Substitutions in a nanobody designed against a bacterial N-acetyltransferase domain-containing protein

The starting design is a 122-residue nanobody (VHH), modelled on a bacterial protein that contains an N-acetyltransferase domain. Residues are numbered sequentially along each chain shown, not by an antibody numbering scheme.

Target sequence: MSPKTREAAEKGLPNALFTVTLYDKDRLIGMGRVIGDGGTVFQIVDIAVLKSYQGQGYGSLIMEHIMQYIKGVAVESTYVSLIADYPADKLYTKFGFIPTEPDSGGMYIKY

Starting design: EVQLQASGGGLVQAGGSLRLSCAASGSGYSIIIPAWYRQSPGKERELVAKSYGVITYYADSVKGRFTISNDAAKNTVDLQMNSLKPEDTAVYYCNAILIKLSGGYVDLTLVWGQGTQVTVSS

Backbone model:
């Protein structure tokens, strides 16, 4: 998960369509978010579990709740995407996500 | 703030039974993934039982003797311990993932309870 400045977080986080957090006391140890227009395009972002908590099914738990939300709001032609950092691509394949290669690829710019 | 409180420990004769209970407090939270661990002196904490809804895990040393159960109305998880042996003597800890739903938001919280002592005499 890429770090974000306070300014960017203050602008963006209130506009998420759906958010899952996992806390251990005061420590945020996992999260996931869904952004988009609510109908035609959704993107899953910020899926992360702290390293010391990995390997315990928490990533799958977060994705389960995200997919329940998406299944409840998706309609015909809805497109759902994400950028999978290795090795997290295996997690997303379990939920039906397909690589866009070779027909397309991810592209980015970072400010 | 959400908490888990474990209770029901005590002294019992070998072959006896105890029922441990773990109660969640905190407005709007429900238990979804409960577990019980135990720790004997000088040993590492070990997982005893864990429930993932329809899937339940038990450590080999307790299979057939211990049963984890969930009471949604009371927001508690219990560990029924039957045919107790001196080897079951330990401090028992409950742990759970608790869920709170709010439109557009799911708050999952990993919580540990305080330990409760179980002592099984021969």
């Amino acid at each position: 998960m890429s770090p974000k400045t306070r300014e960017a977080a203050e602008k963006g986080l209130p506009n998420a369509l759906f958010t899952v957090t996992l806390y251990d006391k005061d420590r945020l140890i996992g999260m996931g978010r869904v952004i988009g227009d609510g109908g035609t395009v959704f993107q899953i972002v910020d899926i992360a579990v702290l390293k010391s908590y990995q390997g315990q099914g928490y990533g799958s738990l977060i994705m389960e709740h995200i997919m329940q939300y998406i299944k409840g709001v998706a309609v015909e032609s809805t497109y759902v995407s994400l950028i999978a950092d290795y090795p997290a691509d295996k997690l997303y394949t379990k939920f039906g996500f397909i690589p866009t290669e070779p027909d397309s690829g991810g592209m980015y710019i970072k400010y | 703030e959400v908490q888990l409180q474990a209770s029901g420990g005590g002294l019992v004769q070998a072959g006896g039974s105890l029922r441990l209970s773990c109660a969640a407090s905190g407005s709007g939270y429900s238990i979804i993934i409960p577990a019980w661990y135990r720790q004997s002196p000088g040993k590492e904490r070990e997982l005893v039982a864990k429930s993932y809804g329809v899937i339940t895990y038990y450590a080999d040393s307790v299979k057939g003797r211990f049963t984890i159960s969930n009471d949604a109305a009371k927001n508690t998880v219990d560990l029924q311990m039957n045919s107790l042996k001196p080897e079951d003597t330990a401090v028992y800890y409950c742990n759970a993932i608790l869920i709170k739903l709010s439109g557009g938001y799911v708050d999952l919280t990993l919580v540990w309870g305080q330990g409760t002592q179980v002592t099984v005499s021969s």

The nanobody's CDR3 loop lies along a β-strand of the target and pairs with it through the backbone. Binder Gly104 hydrogen-bonds to target Thr19, Val106 to Thr19 and Thr21, Leu108 to Thr21 and Tyr23, and Leu110 to Tyr23. On one face of this pairing, binder Val106 packs against target Phe18, Val20 and His65, and binder Leu108 against Val20, Leu22, Leu61 and His65, where the strand meets a helix. On the other face, binder Tyr105 lies over target Thr19 and Thr21, hydrogen-bonding to the latter, and binder Thr109 rests on target Tyr23. The binder's Ile33 (CDR1) and Ile97 (CDR3) both contact Leu61 of the target helix.

All structures and binding outcomes here are computational estimates, and none has been measured. Each variant makes one substitution in the binder and is compared with the running best, which at first is the starting design.

Variant 1. Leu108→Ser, in CDR3, makes predicted binding far weaker. Leucine fills the largely nonpolar space between target Val20, Leu22, Leu61 and His65, while its backbone pairs with the strand. With serine, the model finds no reliable placement for the nanobody, so the new contacts cannot be read. A small polar side chain would probably leave that space unfilled and give up the benefit of burying a hydrophobic group.

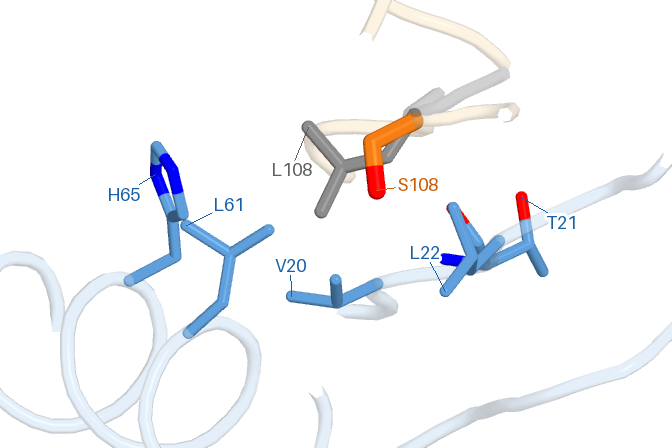
Leu108→Ser, laid onto the earlier design's pose near target Val20, Leu22, Leu61 and His65, with the old side chain in gray, the new one in orange and target residues in blue. Each close-up shows one of several predicted models, with close polar atoms joined by dashes; the text counts only contacts that most of the models share.

Variant 2. Leu108→Tyr also ranks far below the starting design, and the predicted complex is again too uncertain to interpret. Tyrosine has ample bulk, but its ring is flat and rigid and ends in a hydroxyl. The hollow between target strand and helix plausibly needs a side chain of a particular shape, so that size alone is not enough.

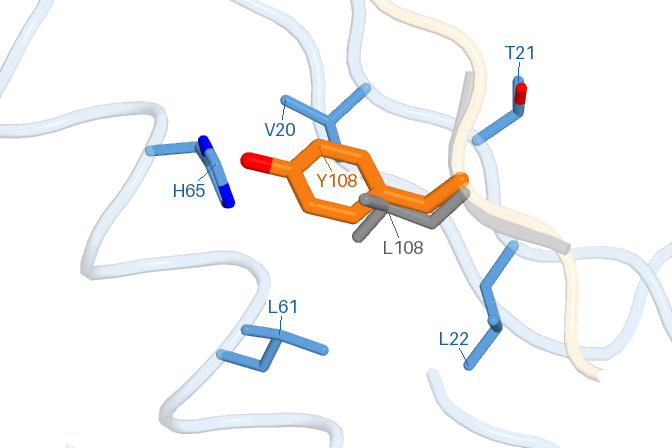
Leu108→Tyr, superimposed on the earlier design's pose beside target Val20, Thr21, Leu22, Leu61 and His65.

Variant 3. With Leu108→Arg, the design is much less likely to bind, by the model, and no dependable binding mode emerges. In leucine's place, arginine would bring a positive charge among target Val20, Leu22 and Leu61, which cannot compensate for the water it would shed. That cost is a likely reason for the result. Leu108 stays.

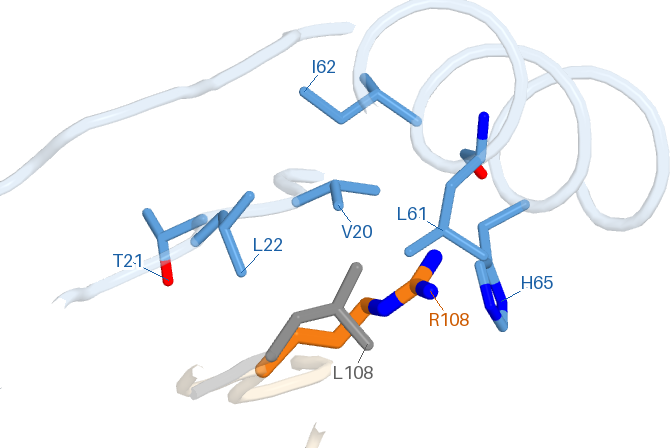
Leu108→Arg, laid onto the earlier design's pose among target Val20, Leu22, Leu61, Ile62 and His65.

Variant 4. Leu110→Phe, further along CDR3, is expected to hurt severely. In the starting design, Leu110 closes the strand pairing with a backbone hydrogen bond to target Tyr23. The phenylalanine variant cannot be positioned with confidence. Since phenylalanine could make the same backbone bond, the difficulty may lie in fitting a rigid ring at the end of the strand, though the contacts do not establish this.

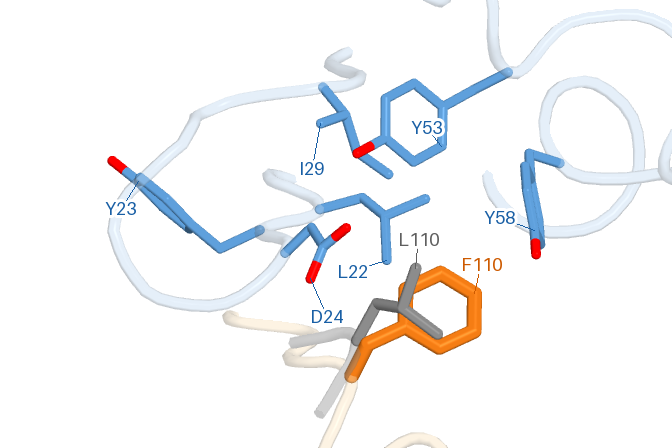
Leu110→Phe with target Tyr23, Asp24, Ile29, Tyr53 and Tyr58.

Variant 5. Thr109→Lys, in CDR3, gives far stronger predicted binding. Threonine packs against target Tyr23, whereas lysine only grazes Leu22 and Tyr23, so direct contact does not account for the gain. A long, positively charged side chain may suit this more open face of the strand, with the target's acidic Asp24 close by in sequence, but no salt bridge is seen. Lys109 is carried forward. In this new running best, binder Leu110 also packs against target Asp24, Tyr53 and Tyr58, and binder Tyr52 contacts target Glu64.

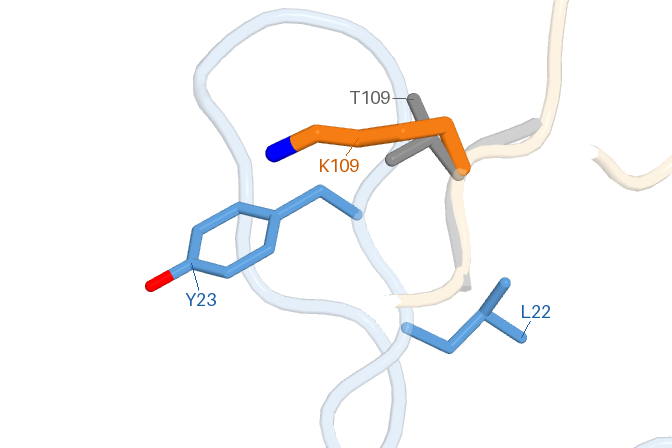
Thr109→Lys beside target Leu22 and Tyr23.

Variant 6. Leu110→Asn ranks far lower than the running best. Asparagine retains the backbone hydrogen bond to target Tyr23 but loses leucine's packing against Asp24, Tyr53 and Tyr58. Although similar to leucine in outline, it is polar and presumably a poorer partner for the tyrosine rings. The result suggests that backbone pairing is only part of what this position contributes.

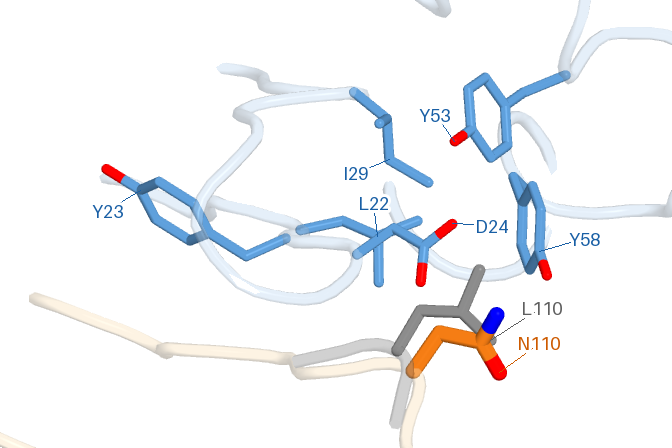
Leu110→Asn near target Tyr23, Asp24, Tyr53 and Tyr58.

Variant 7. Lys109→Met weakens predicted binding. Methionine packs against target Tyr23, which lysine only brushes, so the lower-ranked residue makes the fuller contact, as threonine did. Methionine is long and flexible like lysine but neutral, which points to the positive charge as the useful property. Lys109 is kept.

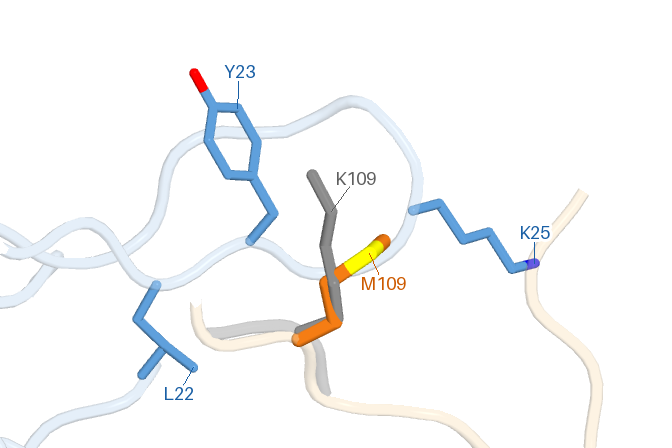
Lys109→Met alongside target Leu22, Tyr23 and Lys25.

Variant 8. Tyr52→His, in CDR2, leaves predicted binding about the same. Tyrosine both hydrogen-bonds to and packs against Glu64 on the target helix, and histidine keeps the hydrogen bond without the packing. Either side chain can donate a hydrogen bond to a carboxylate, which may be why the exchange is tolerated. The running best retains Tyr52.

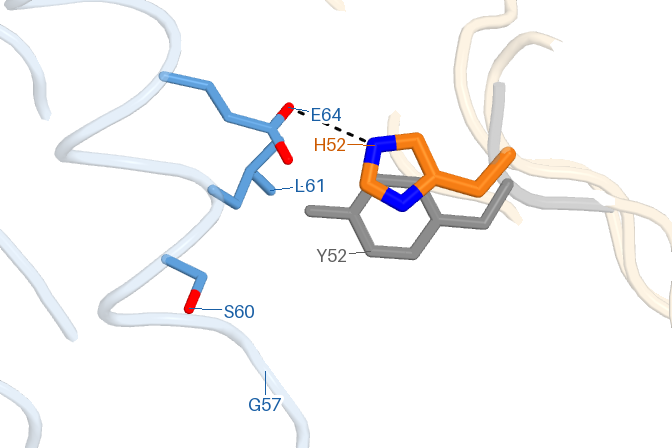
Tyr52→His with target Gly57, Ser60, Leu61 and Glu64.

Variant 9. Ile32→Val, in CDR1, is expected to hurt. Isoleucine makes light contact with target Leu61 and His65, and valine, one carbon smaller, just reaches Leu61 alone. Elsewhere, binder Ile97 gains packing against target Tyr58, and binder Ile99 against target His65, yet these additions do not rescue the variant. Ile32 may help to shape the hydrophobic surface facing the helix, but such slight contacts explain the result only in part.

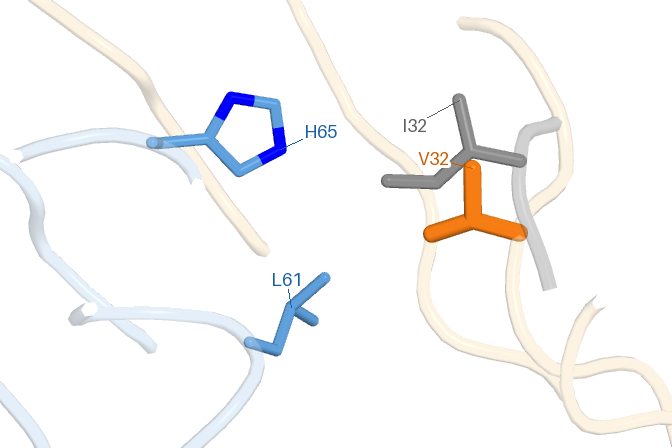
Ile32→Val facing target Leu61 and His65.

Variant 10. Lys109→Arg makes the design more likely to bind, by the model. Where lysine skims target Leu22 and Tyr23, arginine packs against Tyr23. Its flat guanidinium group is generally a good partner for an aromatic ring, and it preserves the positive charge. Threonine and methionine also pack here but rank below lysine, so the advantage probably comes from having charge and contact together. The Arg109 variant becomes the running best.

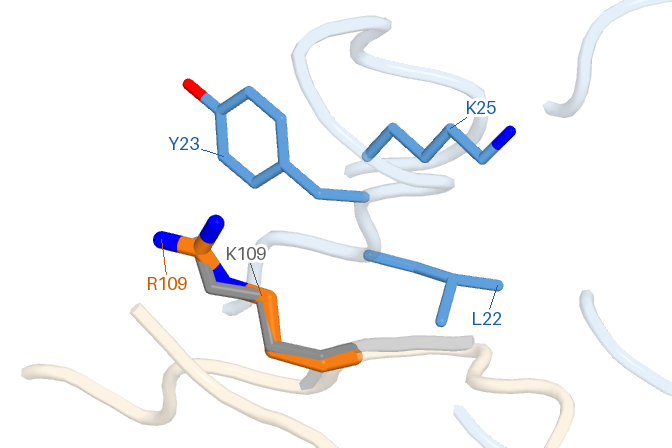
Lys109→Arg next to target Leu22, Tyr23 and Lys25.

Variant 11. Leu110→Asn, now made alongside Arg109, ranks lower. As before, the backbone hydrogen bond to target Tyr23 survives while the packing against Asp24, Tyr53 and Tyr58 disappears. The penalty is clear, though less severe than with Lys109. Its recurrence in both backgrounds supports a preference for nonpolar contact at this end of the strand.

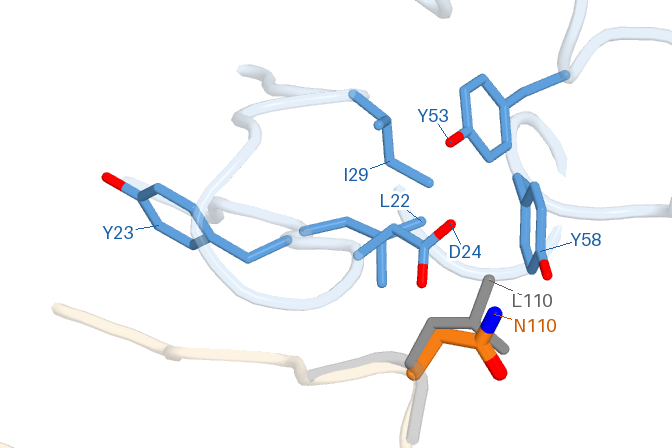
Leu110→Asn with target Leu22, Tyr23, Asp24, Ile29, Tyr53 and Tyr58.

Variant 12. Tyr52→His in the Arg109 background ranks about level with the running best. Here tyrosine's contact with target Glu64 is just the hydrogen bond, and histidine reproduces it. The two residues appear interchangeable, although neither comparison tests how much the bond itself is worth. Tyr52 remains.

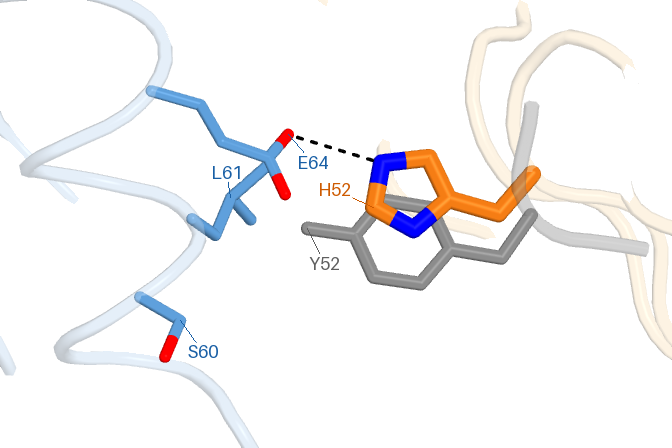
Tyr52→His near target Ser60, Leu61 and Glu64.

Variant 13. Predicted binding is weaker with Leu110→Tyr. Tyrosine keeps the backbone bond to target Tyr23 and the packing against Asp24, Tyr53 and Tyr58, and it also reaches Ile29. Binder Ile97 gains contact with target Tyr58 as well. The contacts therefore offer no explanation for the loss. Taken with the phenylalanine result, it suggests that an aromatic ring fits here less comfortably than leucine, even when it touches more of the target.

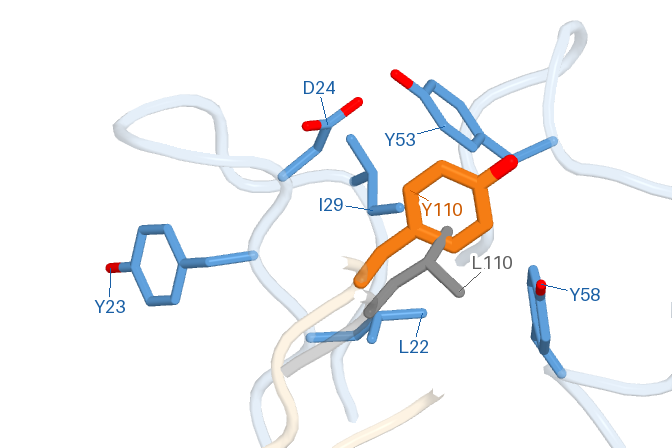
Leu110→Tyr among target Tyr23, Asp24, Ile29, Tyr53 and Tyr58.

Variant 14. Leu108→Thr leaves the design far less likely to bind, by the model, with no trustworthy arrangement of the complex. Threonine generally favors β-strands, but it is short and polar and probably cannot reproduce leucine's packing against target Val20, Leu22, Leu61 and His65. Together with serine, tyrosine and arginine, it indicates a site that needs both nonpolar character and a close fit.

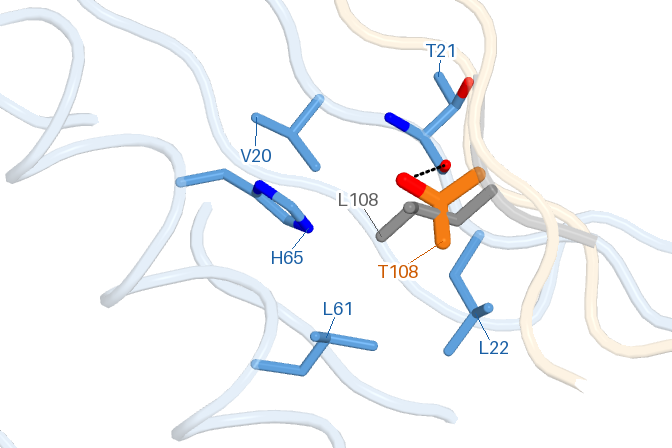
Leu108→Thr, placed on the earlier design's pose by target Val20, Thr21, Leu22, Leu61 and His65.

Variant 15. Tyr105→Arg, in CDR3, is expected to make little difference. Tyrosine packs over target Thr19 and Thr21 and hydrogen-bonds to Thr21, while arginine keeps only a glancing contact with Thr19. These interactions, on the same strand face as Arg109, may be worth little, or the added charge may offset their loss. The contacts cannot distinguish the two readings, and Tyr105 is retained.

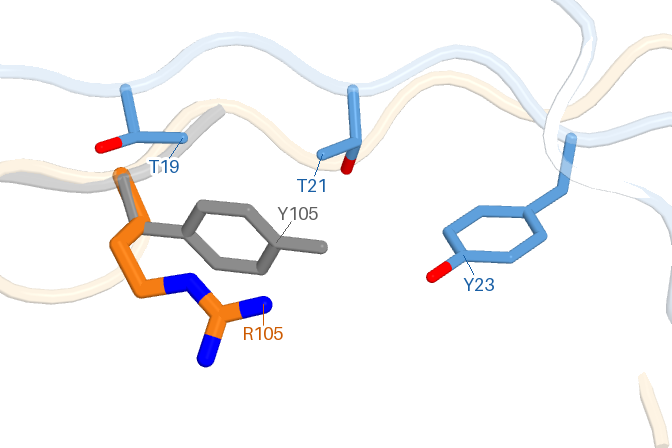
Tyr105→Arg over target Thr19, Thr21 and Tyr23.

Variant 16. Ile97→Leu, near the base of CDR3, ranks far lower. Isoleucine packs against target Leu61, but its isomer makes only marginal contact with Leu22 and Leu61. Other interactions vanish too: binder Ile33 leaves target Leu61, binder Tyr52 loses its hydrogen bond to target Glu64, and binder Leu108 no longer packs on target Val20. Moving the side-chain branch one carbon outward seems to alter how the nanobody seats against the helix, with effects well beyond the substituted residue.

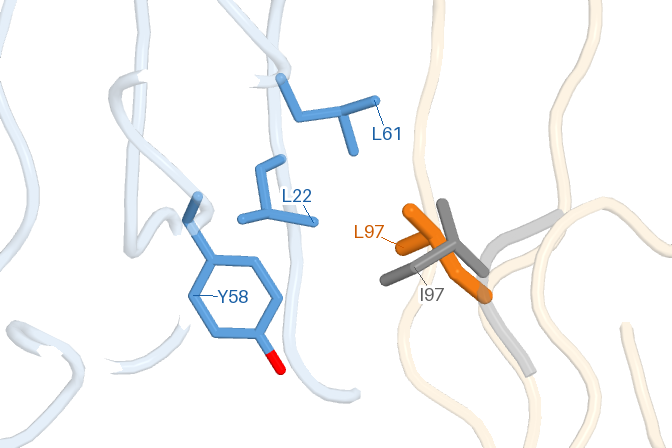
Ile97→Leu facing target Leu22, Tyr58 and Leu61.

Variant 17. With Gly104→Leu, in CDR3, predicted binding is essentially unchanged. The backbone hydrogen bond to target Thr19 persists, and the new side chain packs against target Leu17, Phe18 and Tyr69. There is evidently room for it in the model, but the extra contact brings no clear gain, perhaps because glycine's flexibility is equally useful where the loop joins the strand. Gly104 stays.

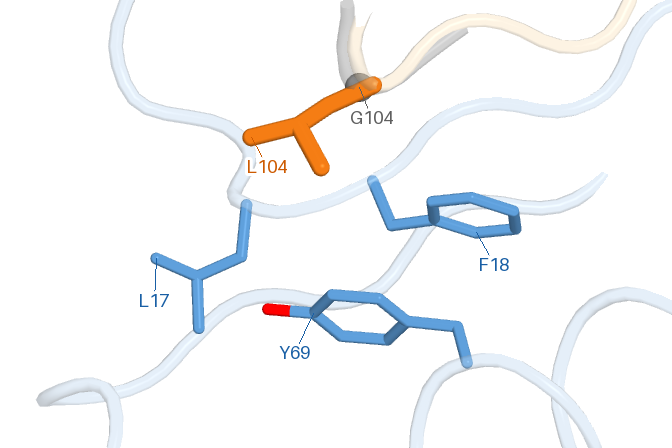
Gly104→Leu with target Leu17, Phe18 and Tyr69.

The best design overall is variant 10, which differs from the start only by Thr109→Arg, reached by way of lysine. It ranks far above the starting design, and its interface is predicted with confidence.

Final design: EVQLQASGGGLVQAGGSLRLSCAASGSGYSIIIPAWYRQSPGKERELVAKSYGVITYYADSVKGRFTISNDAAKNTVDLQMNSLKPEDTAVYYCNAILIKLSGGYVDLRLVWGQGTQVTVSS

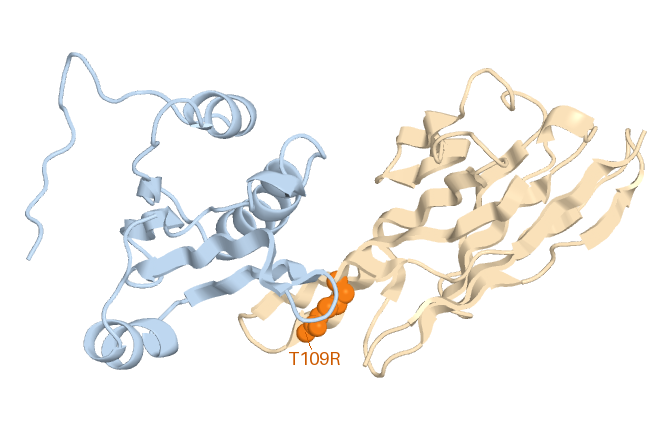
The whole final complex, with the target in pale blue, the binder in pale orange and Arg109, the side chain that differs from the start, as orange spheres.

For this target, the predictions favor a CDR3 that pairs its backbone with the strand from target Thr19 to Tyr23 and presents closely fitting aliphatic side chains to the neighbouring helical surface. In the binder, that means leucine at 108 between target Val20, Leu22, Leu61 and His65, isoleucine at 97 against Leu61, and leucine at 110 against Asp24, Tyr53 and Tyr58. Isoleucine is also preferred to valine at 32. Binder Val106 and Ile33 belong to the same hydrophobic surface but are not varied here. At binder position 109, beside target Tyr23, the model prefers a long, positively charged side chain, arginine above lysine.

There is more latitude elsewhere in the binder, where histidine at 52, leucine at 104 and arginine at 105 are each tolerated without predicted benefit. The predictions disfavor small polar, charged or aromatic residues at 108, asparagine or an aromatic ring at 110, neutral threonine or methionine at 109, and even the seemingly conservative leucine at 97. Added contact alone does not reliably raise a design's rank, and the model favors side chains whose shape and charge match each site.